Substitutions in a minibinder against a putative acyl-homoserine-lactone synthase

The binder covers a stretch of strands and adjoining loops on a putative acyl-homoserine-lactone synthase from Magnetospira sp. This surface offers backbone groups for hydrogen bonding, along with aromatic and aliphatic side chains bordered by acidic ones. All structures and binding changes described here are computational predictions, not observations.

Target sequence: MDVYEWDLEHSAHSEHDAFDTLYTIYCALFDGDEIVGTFRANRTDRPYLSAWAFPQLAGERPYPRRADIWEISRFGVLSKGRSERLAFLNYALMFHFAAKLGVTSLVATAEPSYERFLSQIGIETLRYGPPLIIGHTTSGKPIESLAGEIPISSQSGVRFERIMRSLHNVEISDASNVFGPARISA

Starting binder, 89 residues: GKLRGFMTARNVDGEEDVQPSYRIESDDDDDDEVTVIVVVRYRDKNGEERQKKFTFKLKVDDDVDEADIDAIVRVLVDYAVEQVRKLIR

Folding the sequences together gives this model.
Amino acid sequence: MDVYEWDLEHSAHSEHDAFDTLYTIYCALFDGDEIVGTFRANRTDRPYLSAWAFPQLAGERPYPRRADIWEISRFGVLSKGRSERLAFLNYALMFHFAAKLGVTSLVATAEPSYERFLSQIGIETLRYGPPLIIGHTTSGKPIESLAGEIPISSQSGVRFERIMRSLHNVEISDASNVFGPARISA
Amino acid sequence: GKLRGFMTARNVDGEEDVQPSYRIESDDDDDDEVTVIVVVRYRDKNGEERQKKFTFKLKVDDDVDEADIDAIVRVLVDYAVEQVRKLIR
């Protein structure tokens, strides 16, 4: 998957992985007949990529295991030259669907630049540990990553509502059939 | 074009009146662009057999992974099926 420089040069995880399950949610942003943004979501009360592949990134806070907290992975914008606007819209779409699913927080591993971007647009995040080098790009550059979460339910202020309003010209539809036969709690 | 956001889960088989198929076209002369063609066969409101063709484009880098394309295709197929279901609802 071509994810522009801020995503897919994290060659530290397999694109053909065990976390594409029957319970996985997939989201896409289309511009006409072109798919221009994507992300994948998994509930954290099931096995998920960040906790399995990058346990070292949760140095002080454990990765969560709750049905109302979901991991985001494979977040990316697939169209060059429009990446900043499309990235903002892809985040807005992510928050929209998270709210629709009753998600209280989103978990991800990401480069620190993603954390800075979210801060700049007014979205509070929490780290699970310090950034660490987790690998290198194909060109040999170190890949620095951190694990953290975006609280969703507590972000109800003017900044979050502005992000949600950015979708006013986006036609949104949902064909998910989310059910978990493993809703059995301990 | 028109901006659309779409959410789906893994394709859940069992719908007998809507039948998708797909193919992938790439051109080594073209830059990093792949075309996915999805054809959805269905019965319309009058019971007539019809099909609708969807053509999708995506940009991929030289480091193309078969698993990446497979995941994208699943989303595209689900999108196409949902558009057809709206037509016959």

In the starting complex, the binder's first strand hydrogen bonds to the backbone of two target segments, one bearing Y26, A28 and F30, the other E171, S173 and A175. Its fourth strand meets the target around I35, and its helix lies across target Y26, F30 and I35. Each mutant is made from the running best, initially this design, and all substitutions are in the binder.

1. D63G removes the side chain of a loop aspartate that has no steady contact with the target. The predicted verdict on D63G is essentially unchanged binding. The glycine makes no lasting contact either, which probably explains the indifference. The starting design remains the running best.

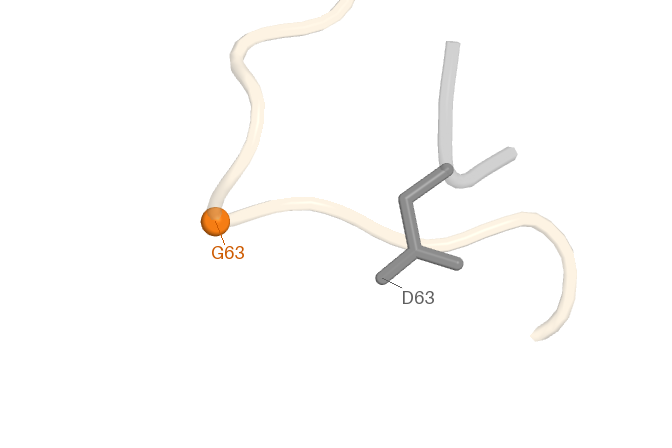
Close-up of D63G with the old binder laid onto the new pose, old side chain in gray and new residue in orange; target residues, blue in close-ups, are here too distant to draw. These views use one predicted model apiece and draw its polar contacts as dashes; only those that persist from model to model count as bonds in the text.

2. E82K reverses the charge of a helix residue that rests against target A175. The E82K variant's predicted affinity sinks below that of the running best, and the substitution is dropped. The mutant has no reliable pose, so its contacts cannot show whether charge or packing is responsible.

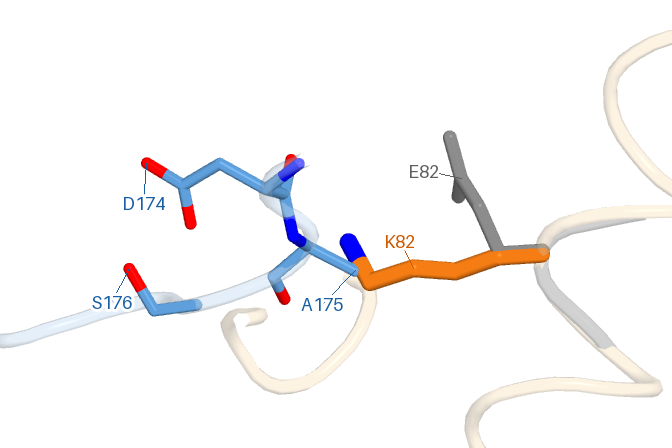
E82K, laid onto the earlier design's pose, with target D174, A175 and S176.

3. F6I puts a branched aliphatic side chain in the first strand, where F6 shares a backbone hydrogen bond with target A28 and lies against target S173 and A175. Modelled binding to the target, given F6I, drops. No well-defined complex emerges. Isoleucine is hydrophobic and suits strands, so those properties alone appear insufficient here, and F6 stays.

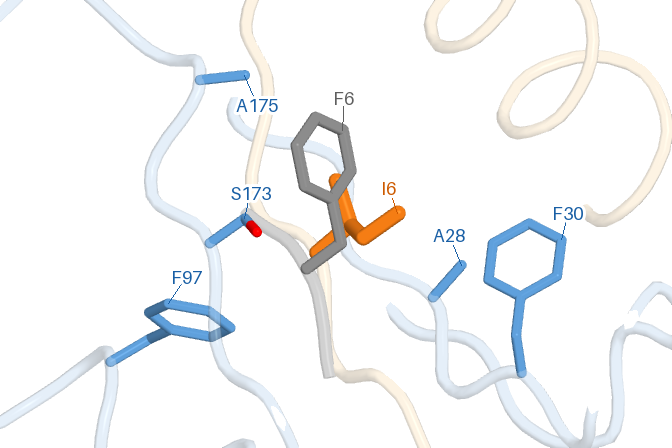
F6I with target A28, F30, F97, S173 and A175.

4. Y79H places a smaller, more polar ring on the helix, where the tyrosine leans on target F30. The computed verdict is reduced binding, so Y79 is kept. The mutant's placement is uncertain, but histidine plausibly matches the target's phenyl ring less well than tyrosine does.

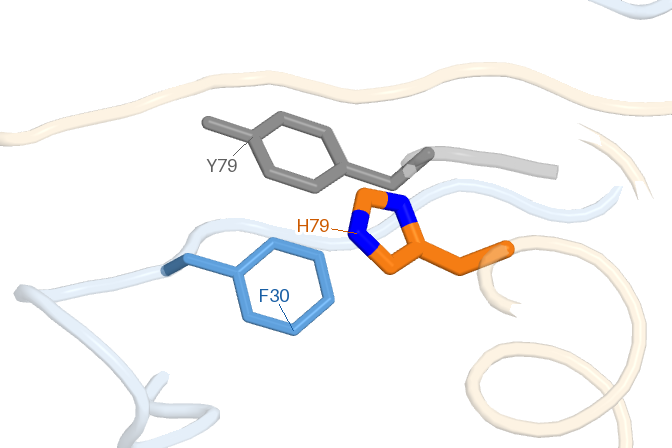
Y79H beside target F30.

5. F6D exchanges the ring lying on target S173 and A175 for a short acidic side chain. The variant's predicted affinity falls below that of the running best, and it is set aside. With no dependable pose, the reason is an inference: aspartate gives up the ring's broad packing surface and is also a poor strand former.

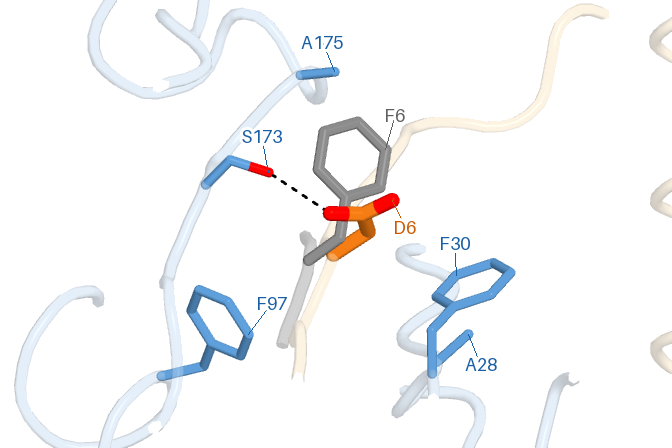
F6D among target A28, F30, F97, S173 and A175.

6. Y79W enlarges the helix aromatic that touches target F30. Given Y79W, computed binding drops, and the tyrosine again stays. The model does not settle on a bound arrangement. Since both a smaller and a larger ring lose ground, the position may depend on tyrosine's particular shape or hydroxyl.

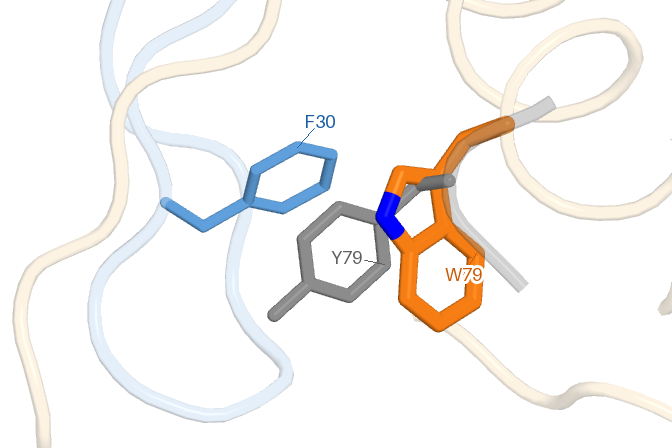
Y79W beside target F30.

7. M7Q changes a first-strand methionine that nestles among target I25, C27, F97, L101, D174 and S176 while its backbone bonds to target S173 and A175. The predicted verdict is greatly reduced binding, and M7 is retained. No trustworthy pose results. Glutamine has about the same length, but its amide is probably costly to strip of water in this largely hydrophobic pocket.

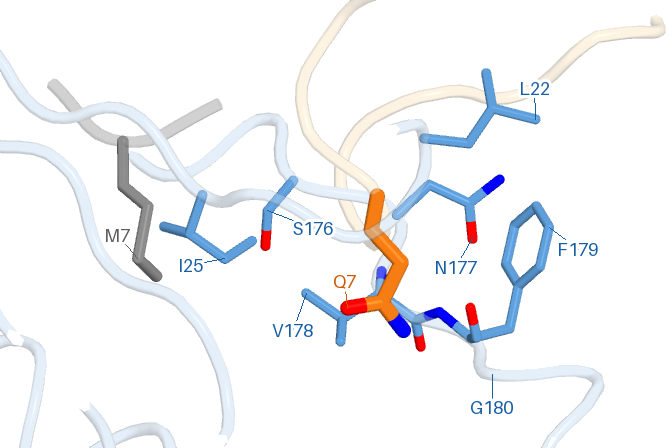
M7Q, laid onto the earlier design's pose, with target L22, I25, S176, V178 and F179.

8. F6Q offers a neutral polar side chain in place of the phenylalanine against target S173 and A175. The variant's expected affinity sinks below that of the running best, which stands. Its pose is unresolved, but a loss with an uncharged residue suggests that aspartate's charge is not the whole problem at this position.

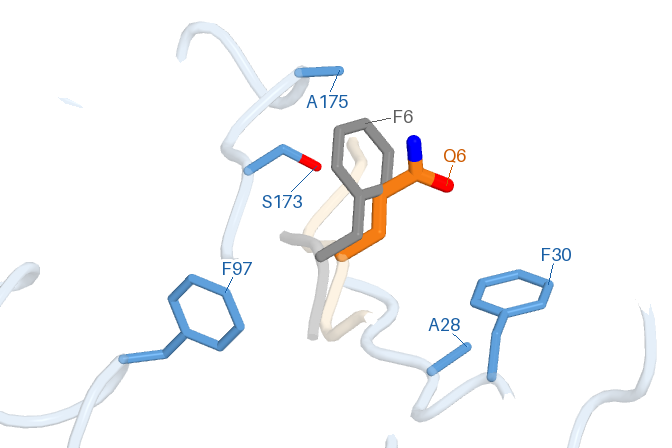
F6Q with target A28, F30, F97, S173 and A175.

9. D61E lengthens an acidic loop residue that has no persistent target contact. Predicted binding, given D61E, stays about level. The glutamate also finds no steady partner, and although binder L58 now touches target L78, that brings no evident benefit. The substitution is not carried forward.

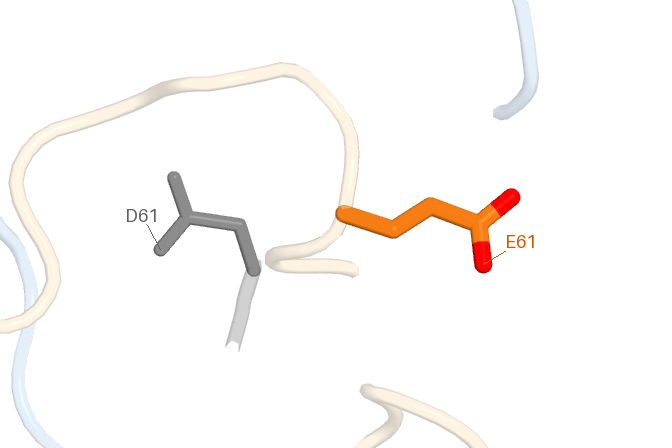
D61E with the old binder laid onto the new pose and no target residue near enough to draw.

10. F6E replaces the ring that covers target S173 and A175 with a longer acid. The modelled verdict is reduced binding, again without a reliable pose, and F6 stays. Isoleucine, aspartate, glutamine and glutamate all fare worse, which points to a need for a large, flat, nonpolar side chain.

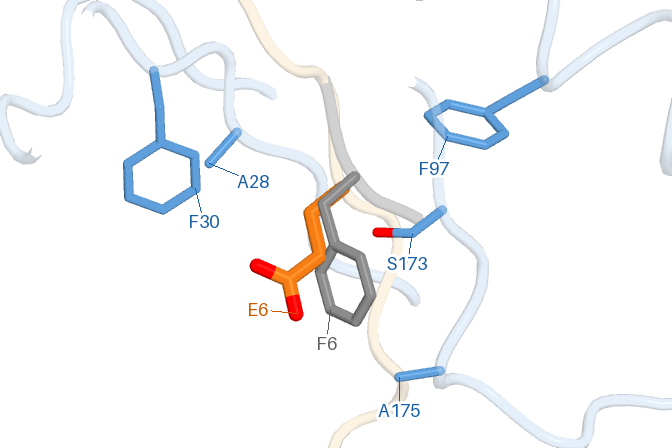
F6E among target A28, F30, F97, S173 and A175.

11. A71F adds a phenyl ring to a helix alanine that only grazes target R74. The A71F variant's predicted affinity rises far above that of the running best. F71 lies against target Y26, R40 and R74, and likely fills unused space where a ring can meet both a tyrosine and the flat ends of arginines. Elsewhere, binder R4 trades its salt bridge with target E171 for a hydrogen bond to the backbone of target G32, and binder K57 touches target E34. This mutant becomes the running best.

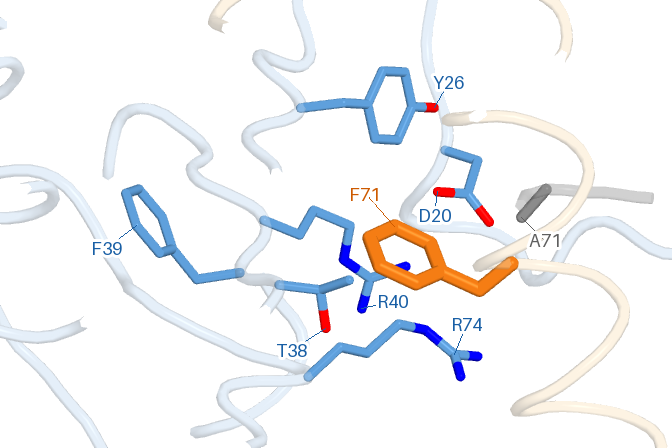
A71F with target Y26, T38, R40 and R74.

12. L3A trims a first-strand leucine that contacts target D31 and V170 and bonds through its backbone to target E171. Computed binding, given L3A, drops, so L3 is kept. Alanine preserves the backbone bond and still meets target V170 but no longer reaches target D31, which also loses its hydrogen bond to binder G1. Binder E33 comes near the like charge of target E34. The leucine's bulk probably helps seat the binder's N-terminus.

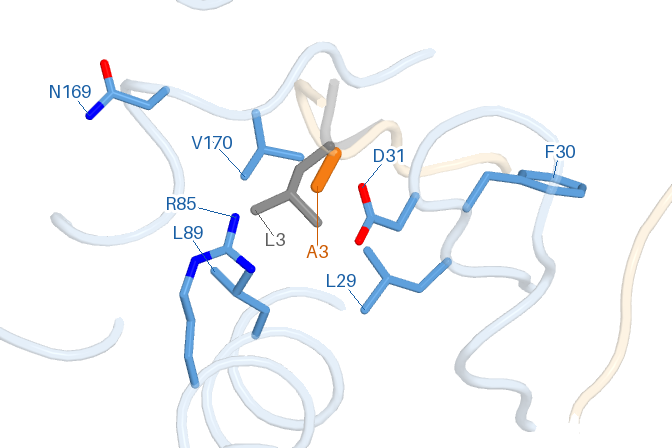
L3A with target L29, D31, L89 and V170.

13. M7P and D13N come together. M7 occupies the pocket formed in part by target I25, C27, F97 and L101, while D13, in a loop, has no steady contact. The predicted verdict on the pair is greatly reduced binding, and neither is kept. The pose shifts, and neither new residue holds on to the target. Binder F6 and E82 both leave target A175, while binder D61 meets target K80. Proline is the likelier cause, since it lacks both methionine's reach and the backbone NH used in strand pairing, but neither substitution is tested alone.

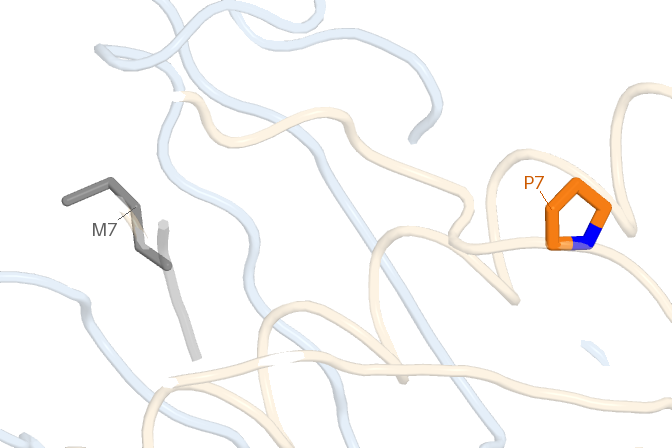
M7P with the old binder laid onto the new pose and no target residue near enough to draw.

14. I72Y brings a bulky aromatic to a helix position where isoleucine sits against target I35 and L78. The variant's modelled affinity falls below that of the running best, and I72 stays. Tyrosine keeps target L78 but exchanges target I35 for T38. Binder L58 and V75 now touch target I35, and V75 loses target Y26. The ring seems to rearrange packing that isoleucine already serves well.

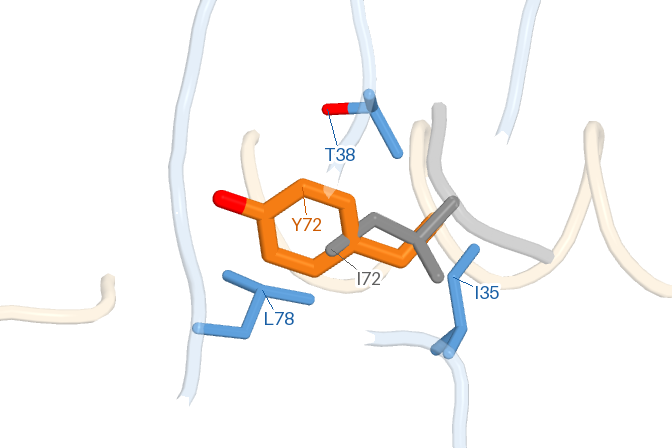
I72Y with target I35, T38 and L78.

15. R10P and A67S are made together. R10, in the loop after the first strand, hydrogen bonds to the backbone of target D20, and A67, on the helix, just brushes target R74. Given both, predicted binding rises. P10 rests on target Y26, and S67 hydrogen bonds to target R74. Binder M7 also gains target V178 and F179, and binder F6 gains target D174, while binder K57 loses target E34. Proline may stiffen the loop and serine's hydroxyl suits an arginine partner, but their contributions cannot be separated. Both join A71F in the running best.

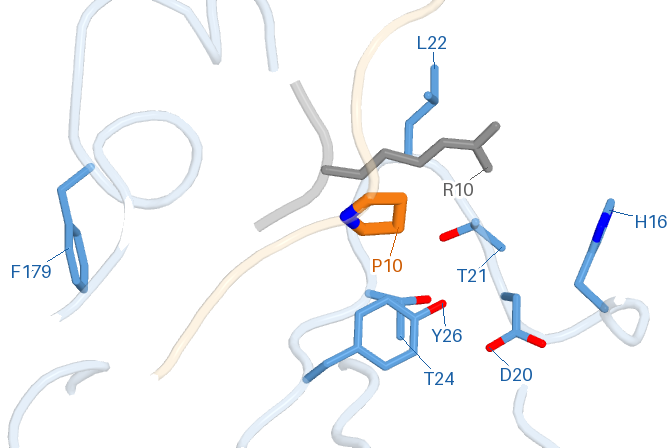
R10P with target D20, T21, L22, Y26 and F179.

16. D28M and E66Q remove two negative charges, one in a loop and one on the helix, neither in steady contact with the target. The computed verdict is about the same binding. The new residues form no lasting contacts either, so these positions probably contribute little. Neither substitution is adopted.

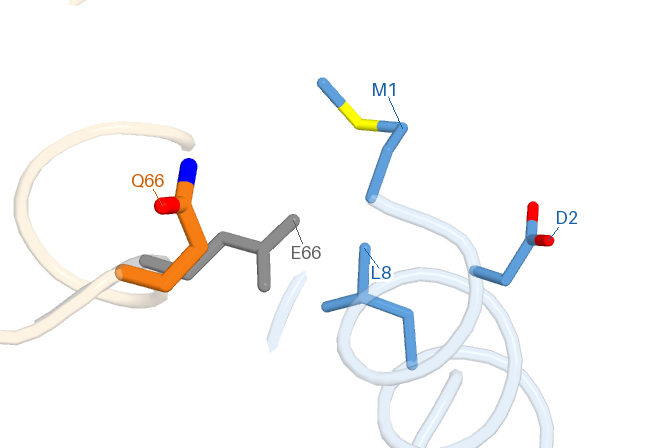
E66Q with target M1, D2 and L8.

17. R4D and M7I both alter the first strand. R4 lies along target F30 and E171 and bonds to the backbone of target F30 and G32, while M7 fills its pocket, now including target V178 and F179. The variant's predicted affinity sinks far below that of the running best, and both are discarded. The two positions keep their strand pairing, but D4 puts a negative charge near target E171, and I7 touches only target C27 and D174. Binder G1 and K2 lose hydrogen bonds to target D31 and G32. Repulsion and an underfilled pocket may both contribute, in unknown shares.

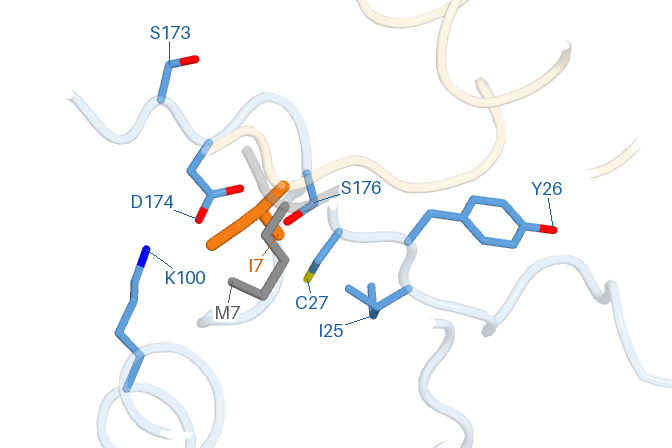
M7I with target I25, C27, S173, D174 and S176.

18. L76M swaps a helix leucine that spans target F30 and I35 for an unbranched, more flexible side chain. Modelled binding, given L76M, drops, and L76 stays. Methionine retains only target I35. Binder L58 gains target I35 and L78, but binder F6 loses target D174 and binder R74 loses target Y26. Leucine's forked end probably bridges its two partners better.

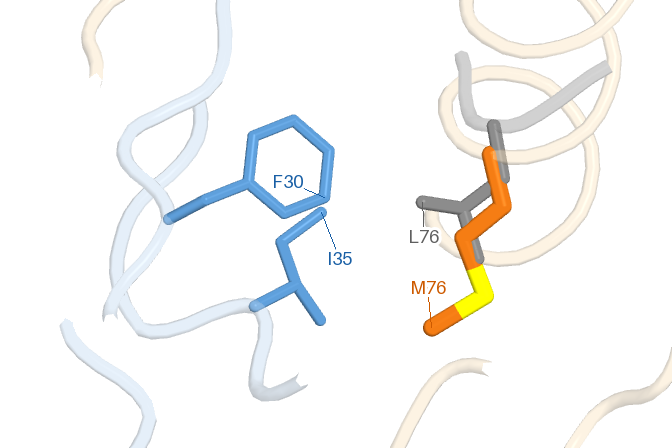
L76M with target F30 and I35.

The best design overall is mutant 15, which carries R10P, A67S and A71F and is predicted to bind far better than the start, with a confidently modelled interface.

Final sequence: GKLRGFMTAPNVDGEEDVQPSYRIESDDDDDDEVTVIVVVRYRDKNGEERQKKFTFKLKVDDDVDESDIDFIVRVLVDYAVEQVRKLIR

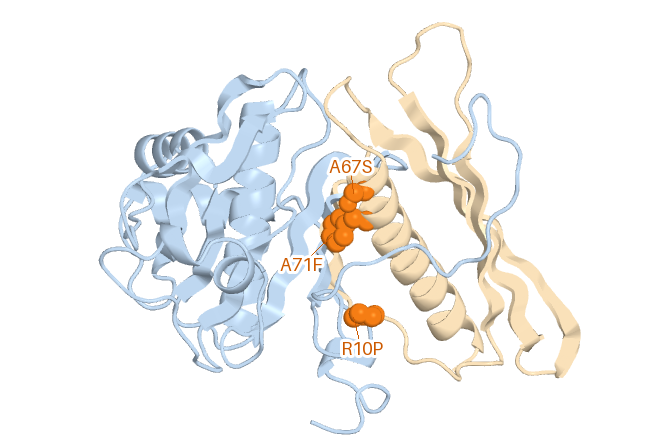
The whole final complex, with the target in pale blue, the binder in pale orange and the side chains that differ from the start as orange spheres.

The predictions favor a binder whose first strand pairs with both target segments and anchors itself with fitted hydrophobic side chains. They favor methionine at position 7, reaching toward target I25, C27, F97 and L101, phenylalanine at 6 over target S173 and A175, and leucine at 3 against target D31 and V170. Arginine at 4 suits the neighboring target E171, although it is never changed alone.

On the helix, the largest predicted gain comes from phenylalanine at 71, against target Y26, R40 and R74. Binder I72, L76 and Y79, which cover target F30, I35 and L78, are preferred to the replacements tried, as is E82 beside target A175. Proline at 10 and serine at 67 are favored as a pair. The final model also sets the binder's second strand against target W6, E9, H10 and A12, a patch these mutants leave untested.

The predictions argue against polar residues at 6 or 7, trimming position 3 and, on evidence from double mutants, proline within the first strand or an acid at 4. Changes away from the interface do little. Added bulk helps where a small residue scarcely reaches the target, as at 71, and is best avoided where the side chain already fits, as at 72 and 79.